User: The target is a DUF1573 domain-containing protein from a Bacteroidota bacterium, possibly just one domain of it. Its site spans several strands and neighboring loops, and the binder is a nanobody.

Target: MRSIVFCLLIFLSYSCFRAEGGKGGEDTKDETKPPVLEFARLTHHFGDVNQGEKVACRFIYRNAGGSDLVIHSAVASCGCTVPSFSREPLPPGGEESMEVVFDTAGRSGKQVKTIYVRSNASNNPVVLTIHAKVVLK

Starting nanobody: QVQLQESGGGLVQAGGSLRLSCAASGNIPSFDYMGWYRQAPGKEREFVAGILNDEIVYADSVKGRFTISRDNAKNTVYLQMNSLKPEDTAVYYCAASDDSLDKEYWGQGTQVTVSS

Computed backbone of the complex, before any changes:
């Protein structure tokens, strides 16, 4: 009955102490580095979708910079396309998602929609694209 | 009802320039968005440049080489393309959305070919 319990207690204390440092933040904060908005992908394909449906996707992004990332706006080229995002500061190394809903009512054929994402990041703005083919039922 | 017509495409040597125009005709609403897209052979249509409520955005691949502008009195959007590269070869499409961003219009496209 040696060492494992002692090591676990030390590890738990060390982990609790470190958890005070921020949510989901694995990277070391460096306030001399600006925030960086990094999306896992910039394009989403819905494929064939039935007219009249609302379809949704998520764009996963992270803060690859050294200071807190704040999304200011996400505006689509068409009101049929509605992005949703958190306005809370995202610490370095943090991850979030942007949900994009596309309303296919009144549309047909090939669709390309553009979302302009503005933030306090140095790589601002970021352009996202969705593609779909709207078919009649 | 509303039609968009692109013009100004053609063949140009690398390093050259072209100016694309897209004019709206018919029963023209106010447009809150006007923009340019392109589709190269075997590729998906991609964003090039847009104006949304007077905010201008460029794709990274064209920043510093292309300039978008609009003439609201003529309901026309322009794309000045400088320092053209063979990679800019594509059909260029104009798009517009009305003042509610609800109704979207597309042009038929104009071919741009950049030879090396």
């Amino acid at each position: 009955m040696r060492s494992i319990v002692f090591c676990l207690l030390i590890f738990l204390s060390y982990s609790c102490f470190r958890a005070e440092g921020g949510k989901g933040g694995e990277d070391t904060k460096d306030e001399t580095k600006p925030p960086v908005l990094e999306f896992a992908r910039l394009t989403h394909h819905f494929g064939d979708v039935n007219q009249g449906e609302k379809v949704a996707c998520r764009f996963i992004y992270r803060n690859a910079g050294g200071s807190d990332l704040v999304i200011h706006s996400a505006v689509a080229s068409c009101g049929c396309t509605v992005p949703s995002f958190s306005r809370e500061p995202l610490p370095p190394g943090g991850e979030e998602s942007m949900e994009v809903v596309f309303d296919t009512a009144g549309r047909s054929g090939k669709q390309v929609k553009t979302i302009y994402v503005r933030s306090n990041a140095s790589n601002n703005p970021v352009v996202l694209t969705i593609h779909a083919k709207v078919v009649l039922k | 009802q509303v039609q968009l017509q692109e013009s100004g495409g053609g063949l140009v040597q690398a390093g050259g320039s072209l100016r694309l125009s897209c004019a709206a005709s018919g029963n023209i609403p106010s447009f809150d968005y006007m923009g340019w897209y392109r589709q190269a052979p075997g590729k998906e249509r991609e964003f090039v440049a847009g104006i949304l409520n007077d905010e201008i955005v460029y794709a990274d691949s064209v920043k510093g080489r292309f300039t978008i502008s609009r003439d609201n009195a003529k309901n026309t959007v322009y794309l000045q393309m400088n320092s053209l590269k063979p990679e800019d070869t594509a059909v260029y499409y104009c798009a517009a959305s009305d003042d509610s961003l609800d109704k979207e219009y597309w042009g038929q496209g104009t071919q741009v070919t950049v030879s090396s």

How should I read the results?

Model: All structures and binding outcomes here are computed, and none has been measured. Numbering is sequential along each chain, without an antibody scheme. Each candidate is compared with the parent, the best design so far.

User: What does E55I do? In CDR2, Glu55 only grazes the target's Arg118.

Model: Predicted binding is unchanged, so the parent stays. Ile55 rests against Arg118 and the binder's Val57 reaches target Val127, with no evident net benefit.

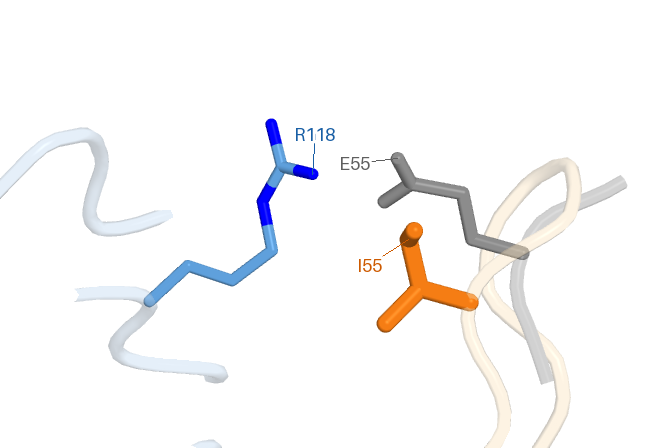
E55I beside Arg118, with the old side chain gray, the new one orange and target residues blue. Only one of the repeated predictions is pictured each time, with dashes for its possible hydrogen bonds; the text counts only contacts that most of the models share.

User: And V57A? This CDR2 valine touches the target's Tyr116 and Pro125.

Model: It is expected to enhance affinity and becomes the parent. Ala57 keeps only Tyr116. The binder's Gly50 backbone now hydrogen-bonds to Tyr116 while Tyr33 stops doing so, and framework Glu44 bonds to target His131. A smaller side chain may let CDR2 settle closer.

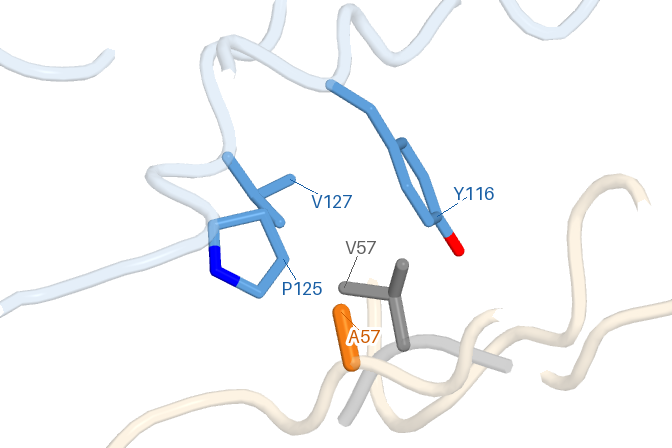
V57A with target Tyr116, Pro125 and Val127.

User: In CDR1, Tyr33 lies against target Ser77 and Tyr116. What about Y33D?

Model: Predicted binding is reduced. Asp33 hydrogen-bonds to Tyr116 but leaves Ser77, while the Gly50 bond and framework Trp106's contact with target Val112 disappear. Aspartate may be too short to cover this surface.

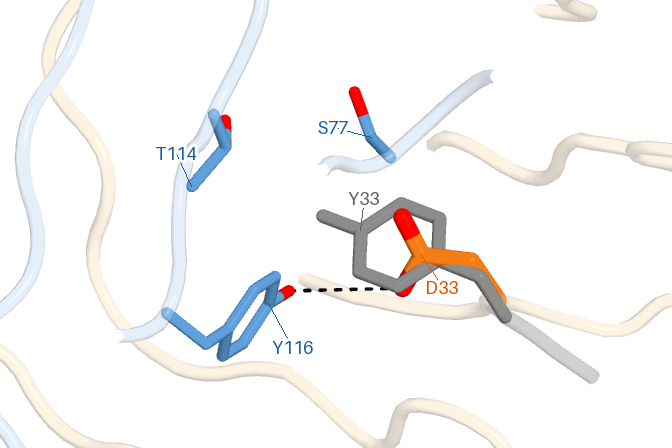
Y33D with target Ser77, Thr114 and Tyr116.

User: How does Y33F compare, at the same ring?

Model: It scores level with the parent, which stays. Phe33 touches Ser77 but not Tyr116, suggesting that the hydroxyl is dispensable.

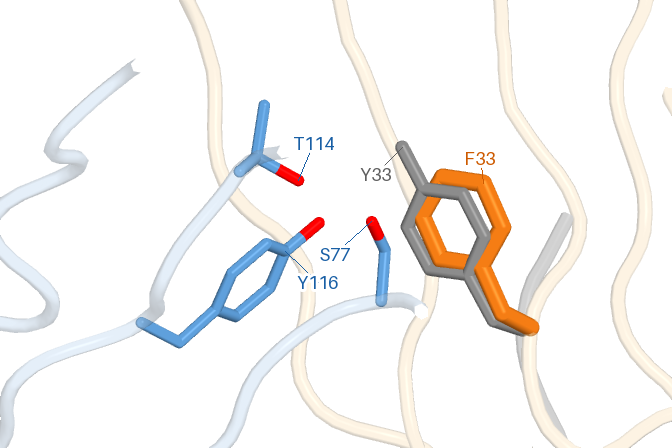
Y33F near target Ser77, Thr114 and Tyr116.

User: In CDR3, Ser97 hydrogen-bonds to the backbone of target Ser77. What happens with S97L?

Model: This candidate is less likely to bind, by the model. Leu97 touches Ser77 and Cys78 but cannot make that bond. Elsewhere, Glu55 meets target Tyr116 and framework Tyr37 loses its packing against target Thr114, so the added bulk may shift the binder.

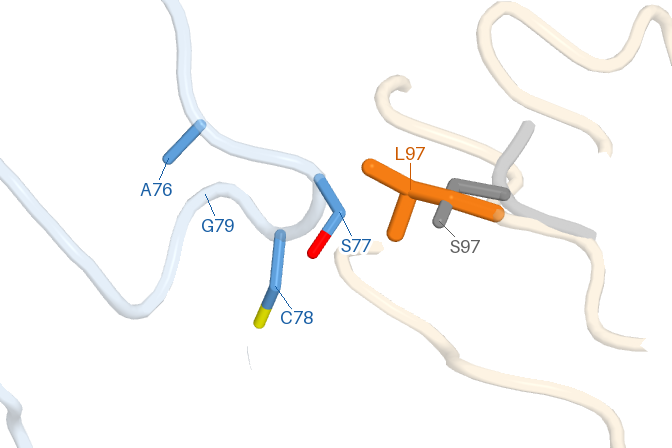
S97L with target Ala76, Ser77, Cys78 and Gly79.

User: Glu104 in CDR3 contacts target Cys78 and forms a salt bridge with Lys113. What does E104A do?

Model: It scores far below the parent. The model cannot place the binder reliably, so there are no new contacts to read. Losing the charge pair is a plausible cause.

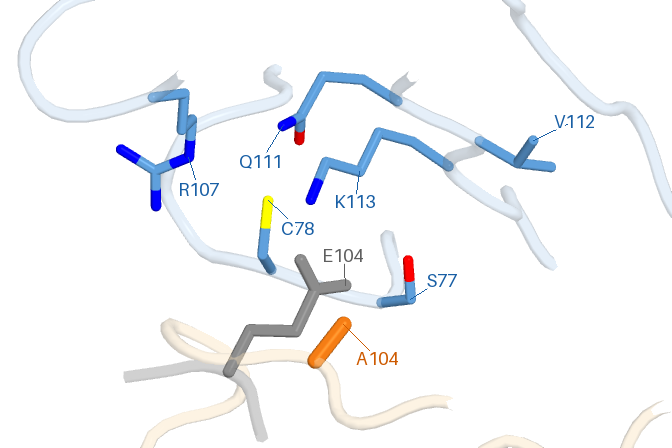
E104A with target residues including Cys78, Arg107 and Lys113.

User: And E104H, replacing that same salt-bridging glutamate?

Model: The mutation is expected to reduce affinity. His104 only brushes target Ser77, Cys78, Val112 and Lys113, and Tyr37 again loses packing against Thr114. Histidine is polar but lacks the negative charge that lysine probably needs.

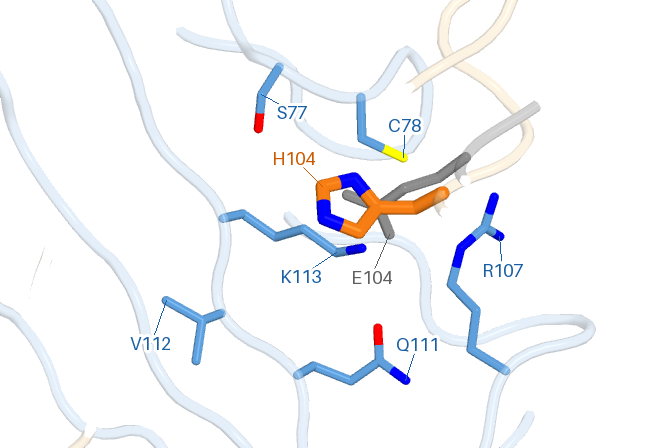
E104H with target residues including Ser77, Cys78, Val112 and Lys113.

User: Leu52 in CDR2 nestles against target Val75 and Tyr116. What about L52Y?

Model: It scores below the parent, and its placement on the target is uncertain. The ring may be too large for this hydrophobic spot, though no dependable contacts confirm that.

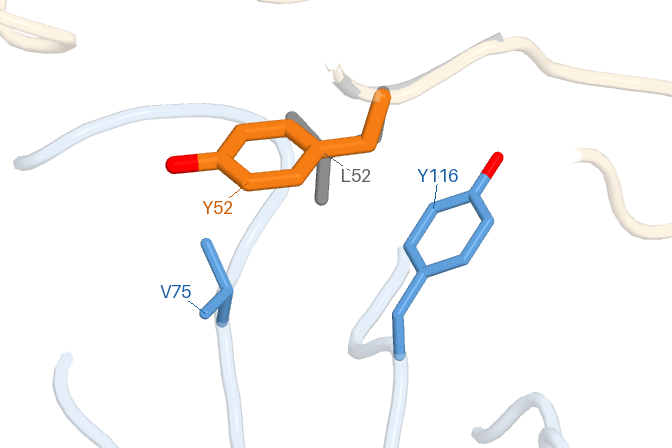
L52Y with target Val75 and Tyr116.

User: What if Y33R replaces the ring lying against target Ser77 and Tyr116?

Model: Predicted binding is about the same, and the parent stays. Arg33 touches Ser77 and Ala76, hydrogen-bonding to the latter's backbone, while the Gly50 bond is lost. A long side chain can apparently stand in for the ring.

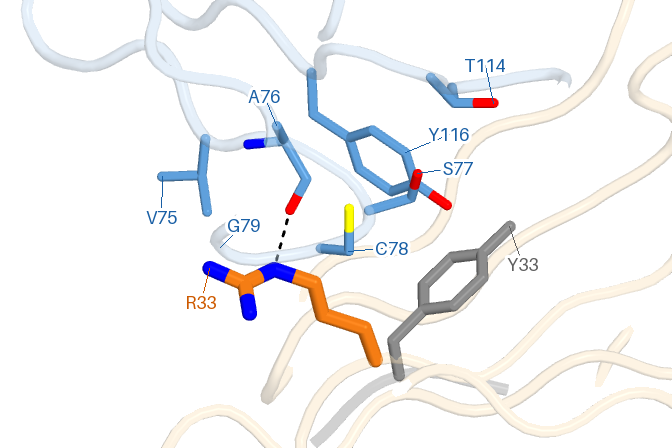
Y33R with target residues including Ala76, Ser77 and Tyr116.

User: S97G removes the side chain that bonds to target Ser77. What follows?

Model: It scores alongside the parent and is not kept. Gly97 makes no lasting contact, and Trp106 leaves target Val112. The serine's bond thus seems expendable, which points to bulk as leucine's problem.

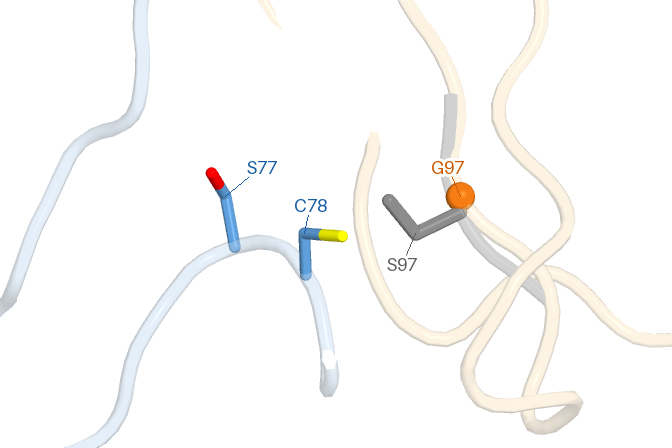
S97G with target Ser77 and Cys78.

User: In this parent, Glu55 touches target Arg118 and forms a salt bridge with it. How does E55D fare?

Model: Predicted binding is improved, making this the parent. Asp55 keeps both interactions and also contacts target Tyr116. The shorter side chain may hold the charge pair more snugly.

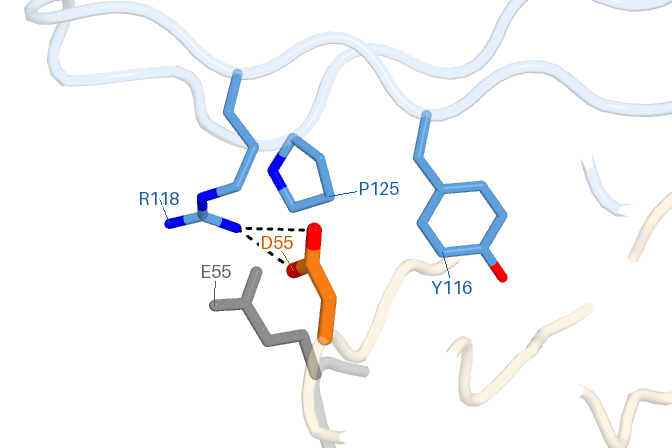
E55D with target Tyr116, Arg118 and Pro125.

User: Glu104 now pairs with both Arg107 and Lys113 of the target, and still touches Cys78. What about E104Y?

Model: The candidate is far less likely to bind, by the model, which finds no trustworthy arrangement for the complex. Small, polar and aromatic replacements all fall short, suggesting that the charge matters.

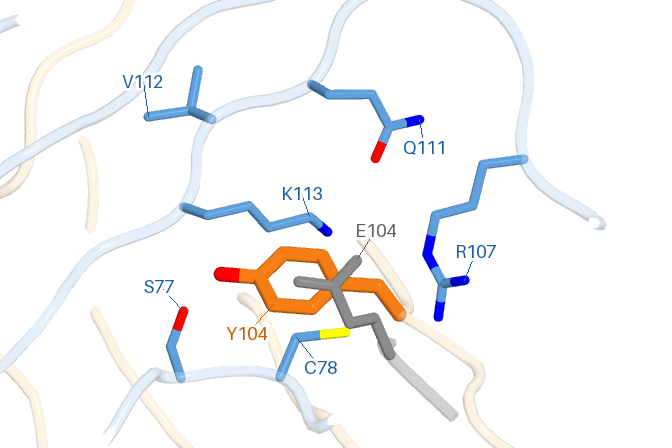
E104Y with target residues including Cys78, Arg107 and Lys113.

User: Asp99 in CDR3 has no stable contact with the target. What does D99F do?

Model: It scores above the parent and replaces it. Phe99 lies against target Ser77 and Cys78, probably turning an idle position into useful packing. Framework Phe47 gains contact with target Tyr116, although Asp55 loses it and Tyr37 loses packing against Thr114.

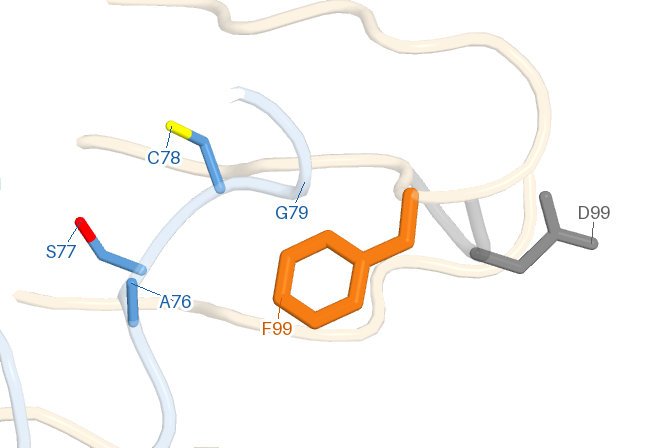
D99F with target Ala76, Ser77, Cys78 and Gly79, the old binder overlaid on the new pose.

User: Ala57 touches just target Tyr116. And A57S?

Model: Predicted binding is reduced. Ser57 touches Tyr116 and Pro125, and Tyr33 regains its Tyr116 bond, but the Gly50 bond and the Trp106 contact with Val112 vanish. This resembles the valine arrangement, so even a little extra size may keep CDR2 from settling.

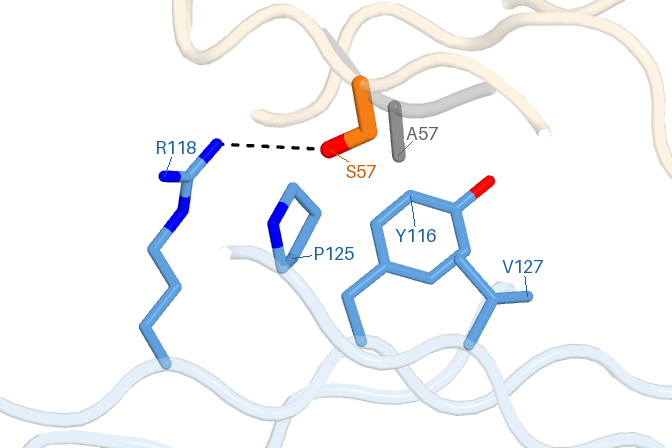
A57S with target Tyr116, Arg118, Pro125 and Val127.

User: Asp55 rests against target Arg118 and forms a salt bridge with it. What happens with D55I?

Model: It is expected to enhance affinity and is carried forward. Ile55 keeps the Arg118 contact without the charge pair, and Tyr37 returns to target Thr114. Arginine's hydrocarbon stem can suit a nonpolar partner. Isoleucine made no difference earlier, so its value may depend on the changes at 57 and 99.

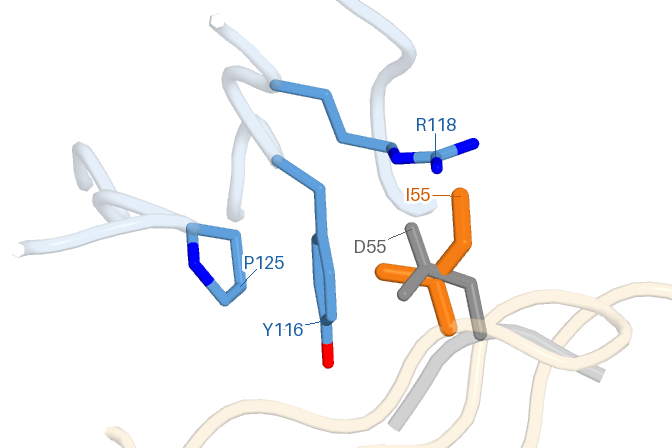
D55I with target Tyr116, Arg118 and Pro125.

User: Asp102 in CDR3 forms a salt bridge with target Arg107. What about D102Y?

Model: This one scores below the parent. Tyr102 touches target Gly79 and Cys80 and hydrogen-bonds to target Asp103. The binder's Glu104 gains packing against Lys113 but loses its own bridge to Arg107. The new contacts probably cannot repay two lost charge pairs.

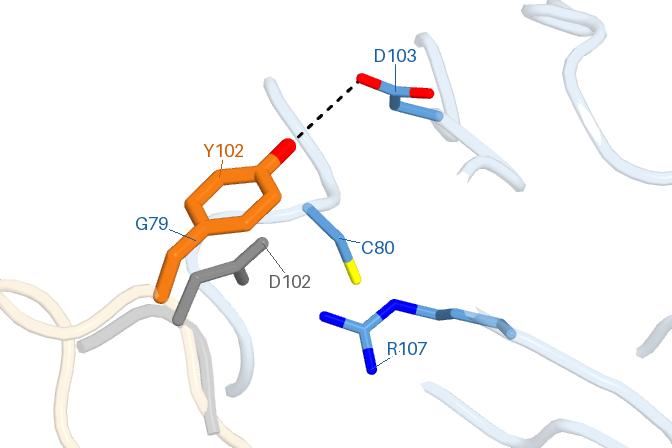
D102Y with target Gly79, Cys80, Asp103 and Arg107.

User: How about Y33N+I51Y? Tyr33 contacts target Ser77 and Tyr116, while Ile51 in CDR2 only skims Tyr116.

Model: Together they are expected to reduce affinity. Asn33 hydrogen-bonds to Tyr116 but leaves Ser77, Tyr51 remains marginal, and Glu44 loses packing against target His45. Asparagine echoes the short aspartate, but neither mutation can be blamed alone.

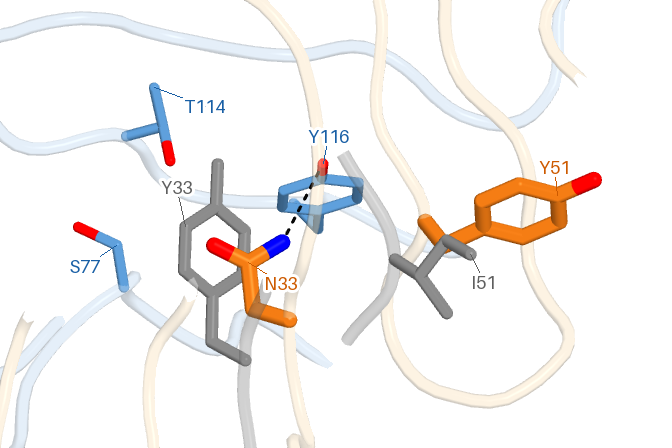
Y33N+I51Y with target Ser77, Thr114 and Tyr116.

User: And Y33F+L52I? Tyr33 touches target Ser77 and Tyr116, and Leu52 touches Val75 and Tyr116.

Model: Predicted binding is improved, and the pair is kept. Phe33 retains Ser77, while Ile52 contacts Val75, Ala76, Ser77 and Tyr116. Ile55 also reaches Val75 and Tyr116, suggesting a more continuous hydrophobic patch. Y33F alone was neutral in an earlier parent, which hints at Ile52, but the two may cooperate.

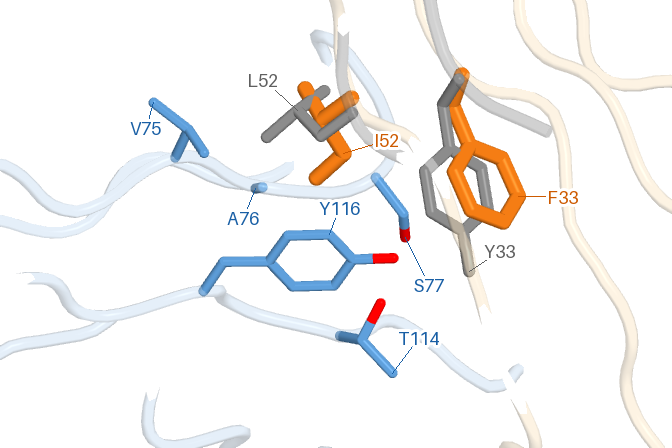
Y33F+L52I with target Val75, Ala76, Ser77, Thr114 and Tyr116.

User: Which design is best overall?

Model: That last candidate, which differs from the start by Y33F+L52I+E55I+V57A+D99F. It scores far above the starting nanobody, and its interface is predicted with confidence.

Final nanobody: QVQLQESGGGLVQAGGSLRLSCAASGNIPSFDFMGWYRQAPGKEREFVAGIINDIIAYADSVKGRFTISRDNAKNTVYLQMNSLKPEDTAVYYCAASDFSLDKEYWGQGTQVTVSS

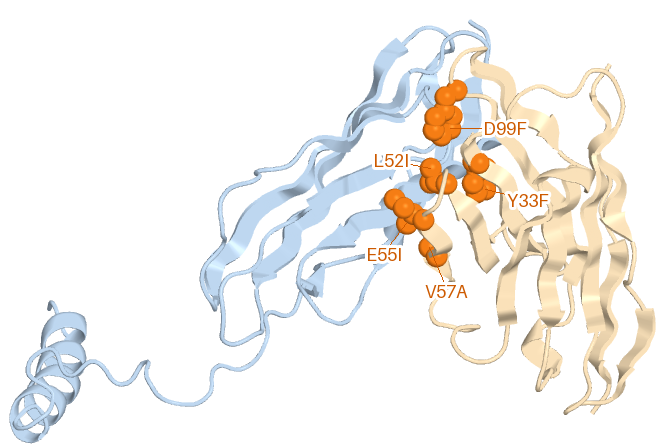
The final complex, with the target pale blue, the binder pale orange and side chains that differ from the start as orange spheres.

User: What does this target want from a binder?

Model: The predictions favor compact nonpolar side chains around target Val75, Tyr116 and Arg118: isoleucine at binder positions 52 and 55, and alanine at 57, which seems to let the Gly50 backbone reach Tyr116. Along target Ser77 to Gly79, they favor phenylalanine at 99, a ring or long side chain at 33, and a small residue at 97. Target Arg107 and Lys113 call for acids at 102 and especially 104.

The framework also contributes, though no mutation tests it: Tyr37, Phe47 and Trp106 cover target Val112, Thr114, Tyr116 and Val127, while Glu44 meets His45 and His131.

The predictions argue against removing either of those CDR3 acids, placing a large ring at 52, adding bulk at 57 or 97, or putting a short polar residue at 33.